Side-chain edits to a minibinder against a Caulobacter RidA family protein

The binder covers a largely helical surface on its target, a RidA family protein from Caulobacter. Small, nonpolar and aromatic residues lie among charged ones there, and the site extends into adjoining loops.

Target sequence: MSIQRIGAATTGTGGNALPFCQATIANGFVFVSGQVPMDENGVLVDGGVVPQTHKVIENIVGILAKAGCTLKDVVKANVWLDDARDFHAFNRVYNSYFGDALPARACVQSPMMVDCKVEIEVIALVPQA

Starting binder, 75 residues: SDDDDEENKIKAAILKQILKVVIAAMDSIPRETLIRWLKRILKYIRDQERQGNTHYRESKKMVKDKLRELGIKVN

Co-folded model of the target and the binder:
């Protein structure tokens, strides 16, 4: 088995199948698609970067659990912030989740394809039994 | 210290929320994968208790209750 796919049948806005998985697993690594702060109904969470960062990381947690991973298993996090002024508020929330894991991180200012304040993608390592 | 205890309270609140998220999504998680995940969380909680962190009692009950529902014996 070379590549496992999680969530390949996910439907996006407008009812069309999305052209990507929630995550793939290869050679013990889990590659999680960039998460935006959408709830289960595809609606963006209100309230700016703080509640949106909580929601993004909750979405990541749910996907990682499908691969048997916790946040402690994350080795890389890539972060896009729409507004560089949000950096410290973002970091406080991020650190409450990742402060014990301490993955390698890139954090850049950039607009996203979704009109939101934050997007995060992670790479995790599947724990060995 | 008071600062360490406040950090422990925050970590416990985050873990409780993480548990709610994963339990709400459990139908999408293979049974054996969920069992392994829950056992790793229980181990983390027990390690925290050994270090004197008493803020995980509710999360511990949530994990143990879910493992028992899945047919796993837990103390």
């Amino acid at each position: 088995m070379s590549i496992q796919r999680i969530g390949a049948a996910t439907t996006g806005t407008g009812g069309n199948a999305l052209p990507f998985c929630q995550a793939t697993i290869a050679n013990g690594f889990v590659f999680v698609s960039g998460q935006v702060p959408m709830d289960e109904n595809g609606v963006l969470v209100d309230g700016g970067v703080v509640p949106q960062t909580h929601k993004v990381i909750e979405n990541i947690v749910g996907i990682l659990a499908k691969a048997g991973c916790t946040l402690k298993d994350v080795v890389k996090a890539n972060v896009w912030l729409d507004d560089a002024r949000d950096f410290h508020a973002f970091n406080r929330v991020y650190n409450s989740y990742f402060g014990d894991a301490l993955p390698a991180r890139a954090c850049v200012q950039s607009p996203m394809m979704v009109d939101c304040k934050v997007e995060i993608e992670v790479i995790a390592l599947v724990p060995q039994a | 210290s008071d600062d360490d205890d406040e950090e422990n309270k925050i970590k416990a609140a985050i873990l409780k929320q993480i548990l709610k998220v994963v339990i709400a999504a459990m139908d999408s998680i293979p049974r054996e994968t969920l069992i392994r995940w829950l056992k790793r969380i229980l181990k983390y909680i027990r390690d925290q208790e050994r270090q004197g962190n008493t803020h995980y009692r509710e999360s511990k009950k949530m994990v143990k209750d879910k493992l028992r529902e899945l047919g796993i014996k837990v103390n």

All structures and outcomes here are computed predictions, and none has been checked by experiment.

In the starting binder, helix 1 lays Ile14, Ile18, Val21 and Val22 along the target, Ile29 follows in a loop, and helix 2 supplies Trp37 and Arg40. Each step edits the working design, meaning the best one so far, and is compared with it. Edits carry forward only where stated.

1. Lys11Asn with Trp37Tyr underperforms the start by a wide margin in silico. Originally Lys11 forms a salt bridge with target Asp100, while Trp37 rests on target Ala65, Gly68 and Thr70 and hydrogen-bonds to the Cys69 backbone. The variant cannot be placed reliably, and either the lost charge or the smaller ring could be responsible.

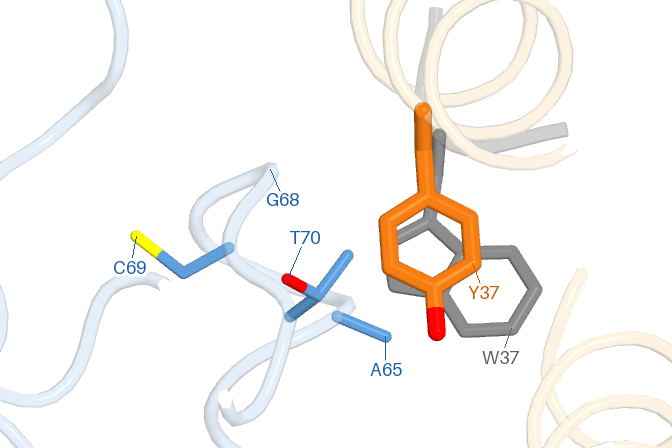
Trp37Tyr beside target Ala65, Gly68, Cys69 and Thr70, with the old side chain gray, the new one orange and target residues blue. Only one of the repeated predictions is pictured each time, with dashes for its possible hydrogen bonds; only those that persist from model to model count as bonds in the text.

2. With Ser28Thr, predicted binding is weaker. Ser28, in helix 1, lies against target Lys66, whereas the threonine variant has no dependable pose. Its branched side chain may suit this helical position less well.

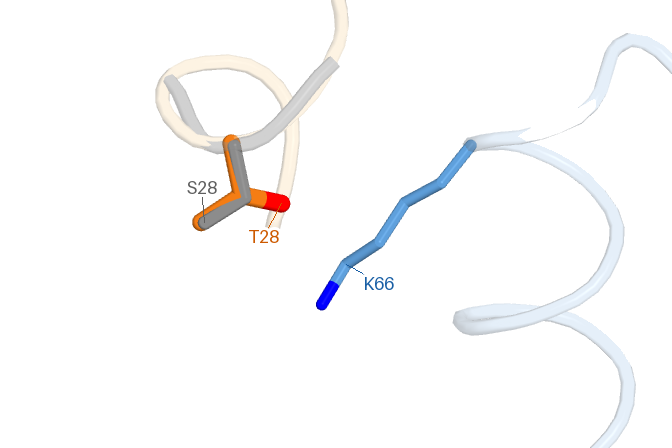
Ser28Thr beside target Lys66.

3. Ser28Glu is expected to give a much stronger binder. Glutamate keeps serine's contact with target Lys66 and adds a salt bridge to it, so charge pairing is the likely source of the gain. Glu28 enters the working design.

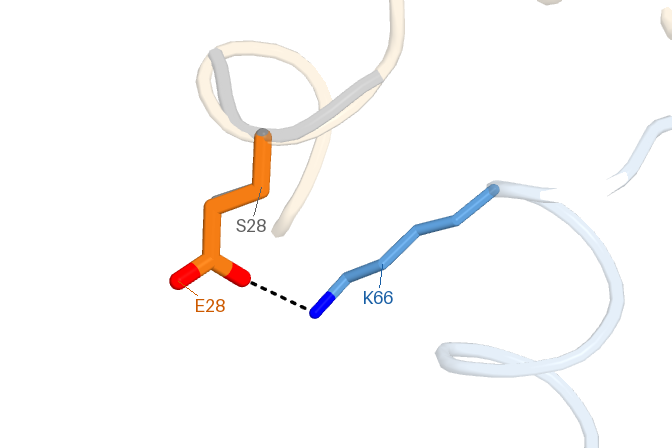
Ser28Glu beside target Lys66.

4. Gln17Arg outperforms the working design in silico and is kept. In helix 1, glutamine touches and hydrogen-bonds to target Glu58. Arginine makes a salt bridge there, lies against target His54 and hydrogen-bonds to Tyr97, while binder Val21 gains contact with target Val61. Both its charge and its reach probably help.

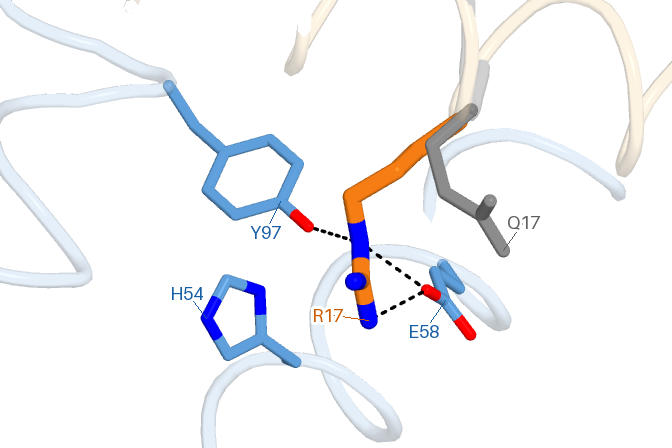
Gln17Arg with target His54, Glu58 and Tyr97.

5. Ile14Trp makes predicted binding far weaker. Isoleucine sits against target Ser96 and Tyr97, and with tryptophan the binder's placement becomes uncertain. The indole may be too bulky for that space.

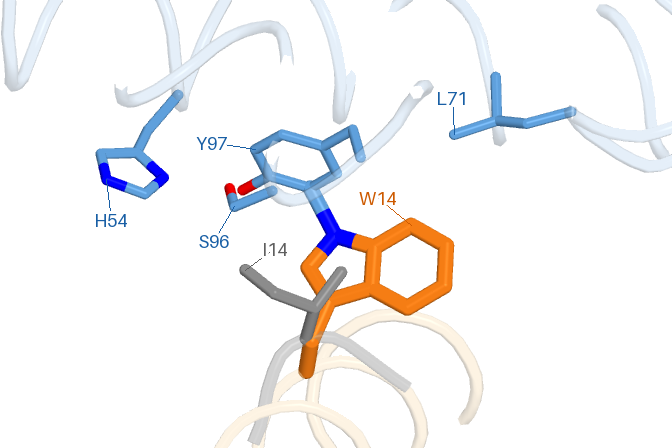
Ile14Trp with target His54, Leu71, Ser96 and Tyr97.

6. Arg40Gly underperforms heavily in silico. On the target, Arg40 hydrogen-bonds to the Gly68 backbone, forms a salt bridge with Asp73 and leans on Pro127. Glycine holds none of these. Binder Lys11 also loses its bridge to target Asp100, and Trp37 its contacts with target Ala65 and Gly68, suggesting that arginine steadies the wider interface.

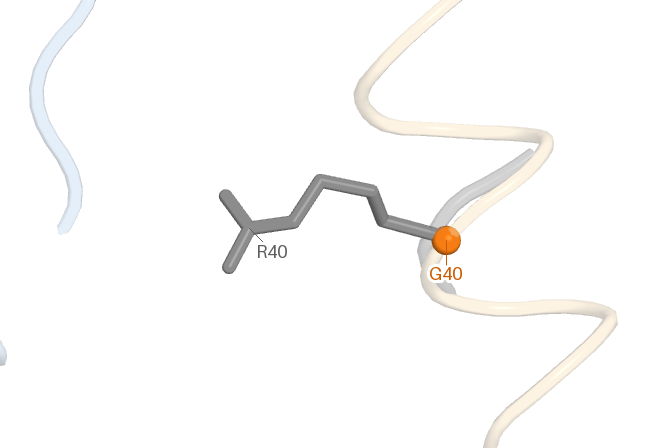
Arg40Gly, with the old binder laid onto the new pose and no target residue near enough to draw.

7. Val21Met with Arg40Ala is expected to give a much weaker binder. Methionine meets target Glu58 and Val61 as valine does, but alanine trades arginine's contacts for a graze of target Thr70. Binder Arg17 shifts its packing from target His54 to Glu58, and binder Thr33 reaches target Ala67. Losing arginine is the likelier cause, though the edits are not separated.

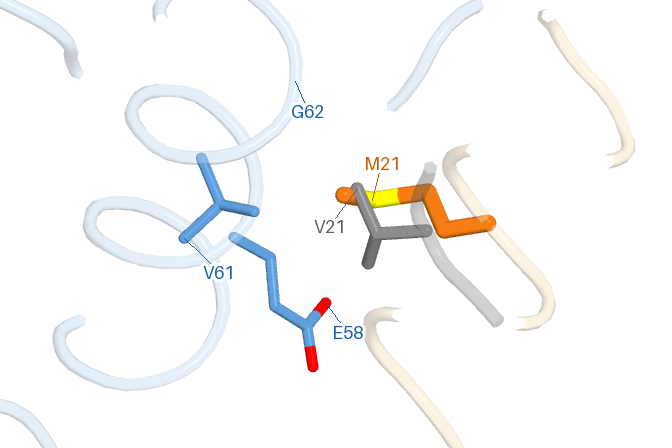
Val21Met with target Glu58, Val61 and Gly62.

8. For Ile18Val with Arg40His, predicted binding is far weaker. Valine retains isoleucine's contacts with target Val61 and Tyr97. Histidine only brushes target Thr70, and binder Trp37 loses target Gly68. Shorter and mostly neutral, histidine probably cannot replace arginine's polar bonds, although valine may share the cost.

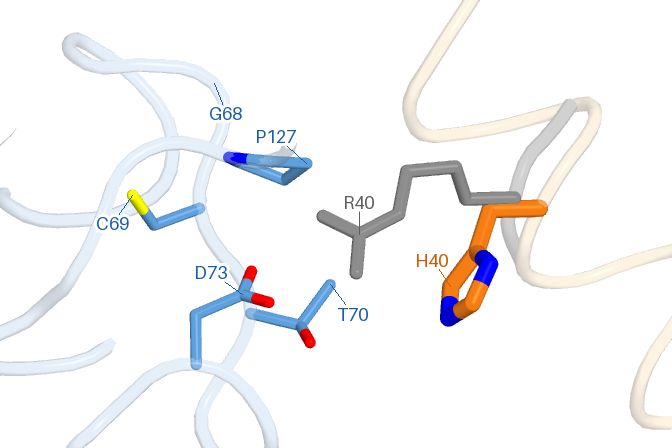
Arg40His with target Gly68, Cys69, Thr70, Asp73 and Pro127.

9. Ile18Tyr greatly underperforms in silico. Isoleucine fits against target Val61 and Tyr97, but the variant yields no trustworthy arrangement. A large ring with a polar tip may crowd this hydrophobic patch.

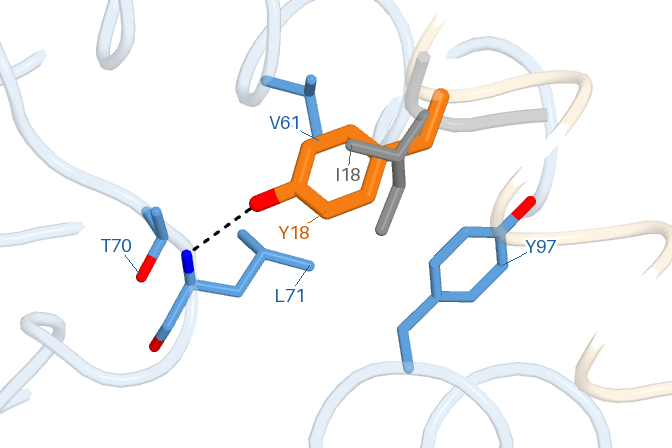
Ile18Tyr with target Val61, Thr70, Leu71 and Tyr97.

10. Glu28Trp leaves predicted binding much weaker. Glutamate's packing and salt bridge with target Lys66 give way to a glancing touch, supporting the view that charge matters more than bulk here.

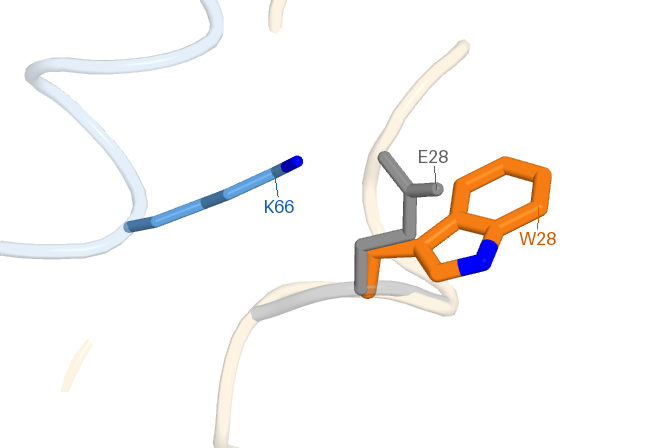
Glu28Trp beside target Lys66.

11. Pro30Asp with Lys73Glu, both in binder loops, underperforms severely in silico. Pro30 grazes target Lys66, while Asp30 and both versions of position 73 make no lasting contact. The binder shifts: Ile14 leaves target Ser96 and Tyr97, and Lys11 exchanges target Asp100 for the Ser96 backbone. Binder Glu7 and Ile10 pick up target Ser96 and His54, respectively. Contacts at the edited sites do not explain this movement.

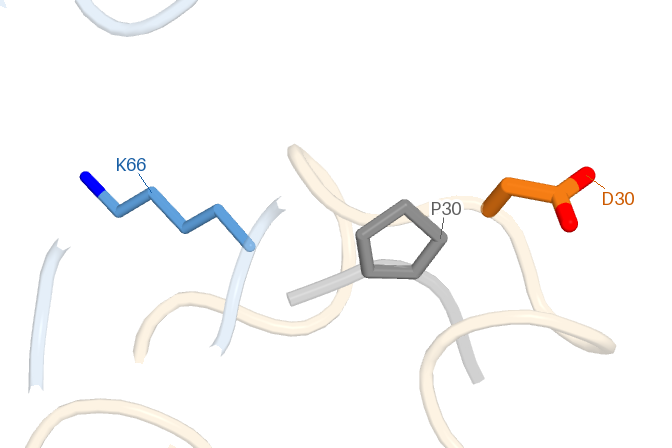
Pro30Asp beside target Lys66.

12. Arg17Leu with Val22Leu is expected to make a far weaker binder. Beforehand, Arg17 engages target His54, Glu58 and Tyr97, and Val22 touches target Ala65. Afterward, the pose is unresolved. Leucine cannot form the salt bridge at 17 and may be too large at 22, but neither effect is isolated.

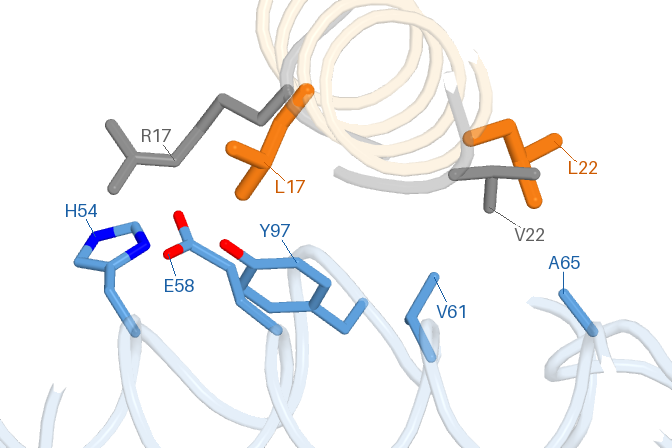
Arg17Leu and Val22Leu, laid onto the earlier design's pose, with target His54, Glu58, Val61, Ala65 and Tyr97.

13. Ile29Pro weakens predicted binding. Proline preserves this loop position's contacts with target Ala65 and Lys66. However, binder Glu28 loses its hold on Lys66, which pairs with binder Asp27 instead, and Val21 leaves target Val61. Proline's constrained backbone may reorient the neighboring end of helix 1.

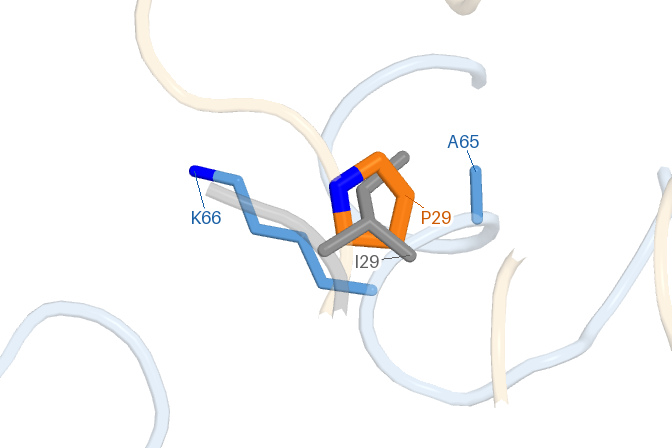
Ile29Pro with target Ala65 and Lys66.

14. Ile10Glu with Ala25Leu, both in helix 1, outperforms the working design in silico, and both carry forward. Position 10 only skims target Ser96 before and after. Ala25 has no consistent contact, whereas leucine reaches target Gly62 and Lys66, although binder Val21 loses target Val61. Filling the space over a glycine plausibly helps, but neither edit is tested alone.

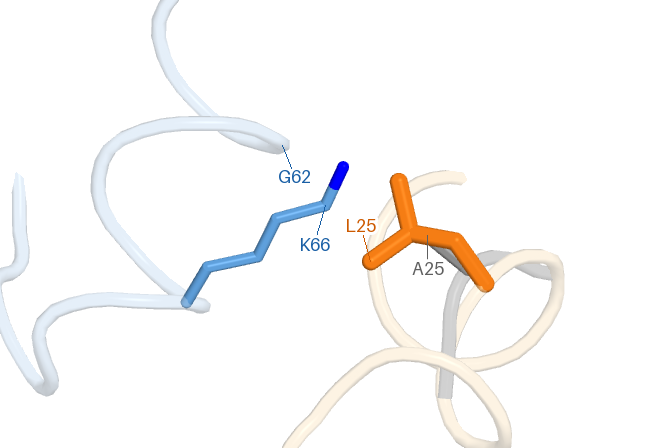
Ala25Leu with target Gly62 and Lys66.

15. Ile29Leu is expected to give a weaker binder. Leucine touches target Ala65 and Lys66 just as isoleucine does, while binder Glu10 and Val21 gain packing against target Ser96 and Val61, respectively. These contacts do not account for the decline.

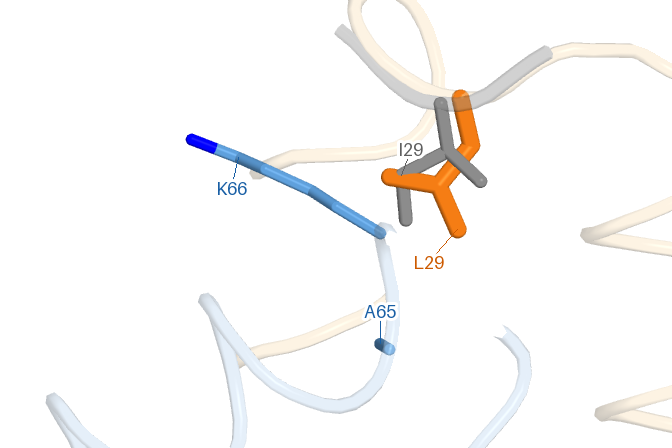
Ile29Leu with target Ala65 and Lys66.

16. With Ile18Phe and Trp37Asn, predicted binding is much weaker. In the working design, Ile18 meets target Val61 and Tyr97, and Trp37 covers target Ala65 and Thr70 while bonding to the Cys69 backbone. The variant has no reliable placement, perhaps through crowding at 18, lost aromatic surface at 37, or both.

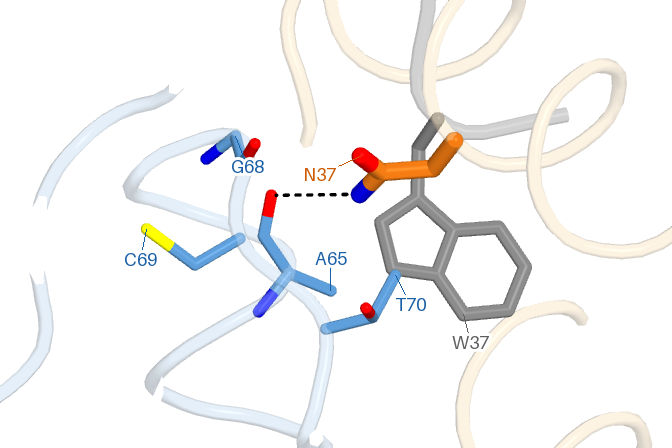
Trp37Asn with target Ala65, Gly68, Cys69 and Thr70.

17. Leu25Tyr with Arg40Phe underperforms sharply in silico. Tyrosine keeps leucine's contacts with target Gly62 and Lys66, but phenylalanine retains none of arginine's. Binder Ile18, Val22 and Ile29 lose target Val61, Ala65 and Lys66, respectively, while Val21 and Trp37 gain packing against target Val61 and Cys69. The missing arginine probably matters, and tyrosine's bulk may too.

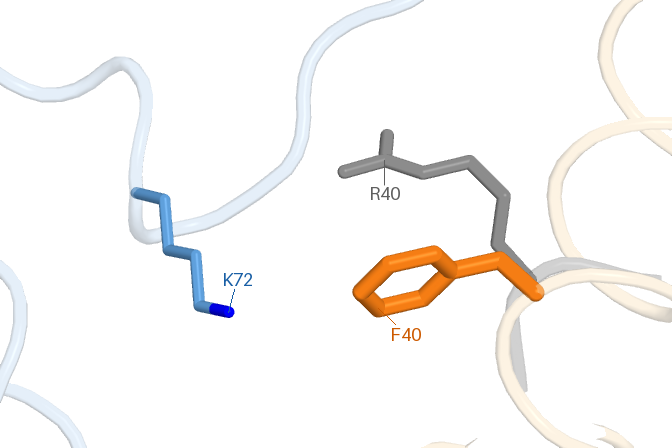
Arg40Phe near target Lys72, with the old binder laid onto the new pose.

18. Arg40Met gives weaker predicted binding. Methionine is long but uncharged, and arginine's contacts with target Gly68, Asp73 and Pro127 disappear. Binder Trp37 swaps its hydrogen bond to target Cys69 for packing, Val22 and Ile29 lose target Ala65 and Lys66, respectively, and Val21 regains target Val61. Length alone appears insufficient here.

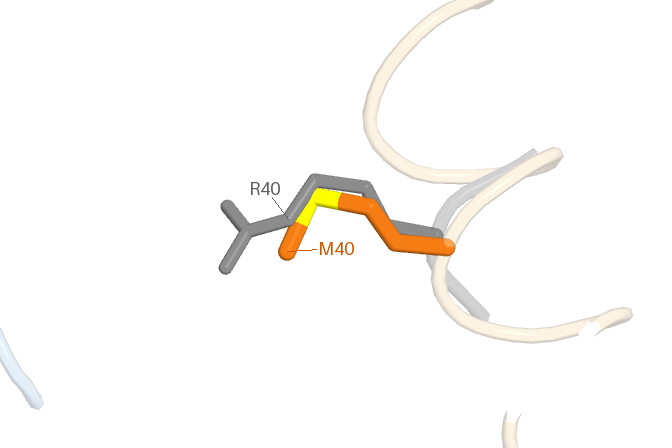
Arg40Met, with the old binder laid onto the new pose and no target residue near enough to draw.

The best design overall comes from step 14 and carries Ile10Glu, Gln17Arg, Ala25Leu and Ser28Glu. It far outperforms the start in silico, and its interface is modelled with confidence.

Final sequence: SDDDDEENKEKAAILKRILKVVIALMDEIPRETLIRWLKRILKYIRDQERQGNTHYRESKKMVKDKLRELGIKVN

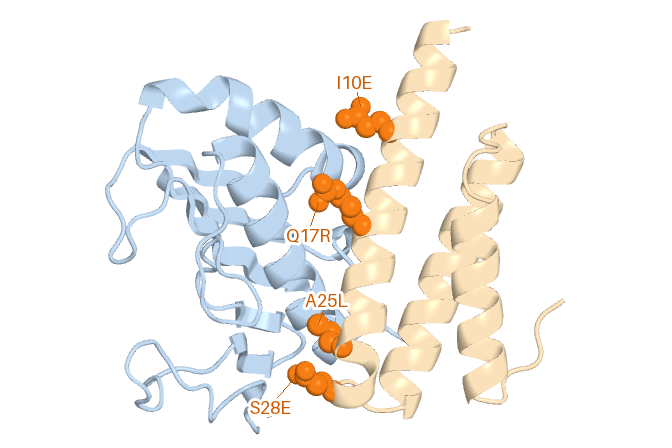
The final complex, with the target pale blue, the binder pale orange and side chains that differ from the start as orange spheres.

Against this target, the predictions favor a hydrophobic binder face supported by matching charges: Arg17 for target Glu58, Glu28 for target Lys66, and Arg40 for target Asp73 and the Gly68 backbone. Every variant lacking Arg40 underperforms in silico, including those with no other edit.

For packing, they favor aliphatic side chains of moderate size: Ile14 against target Ser96 and Tyr97, Ile18 against target Val61 and Tyr97, and Ile29 against target Ala65 and Lys66. Binder Val21, Val22, Leu25 and the hydrogen-bonding ring of Trp37 complete the face, though evidence for these comes only from paired edits.

The predictions argue against large aromatics at binder positions 14, 18 and 28, threonine at 28, proline or leucine at 29, and the combination of acidic residues at 30 and 73. Even a conservative swap, or a pair of edits making almost no target contact, can weaken predicted binding.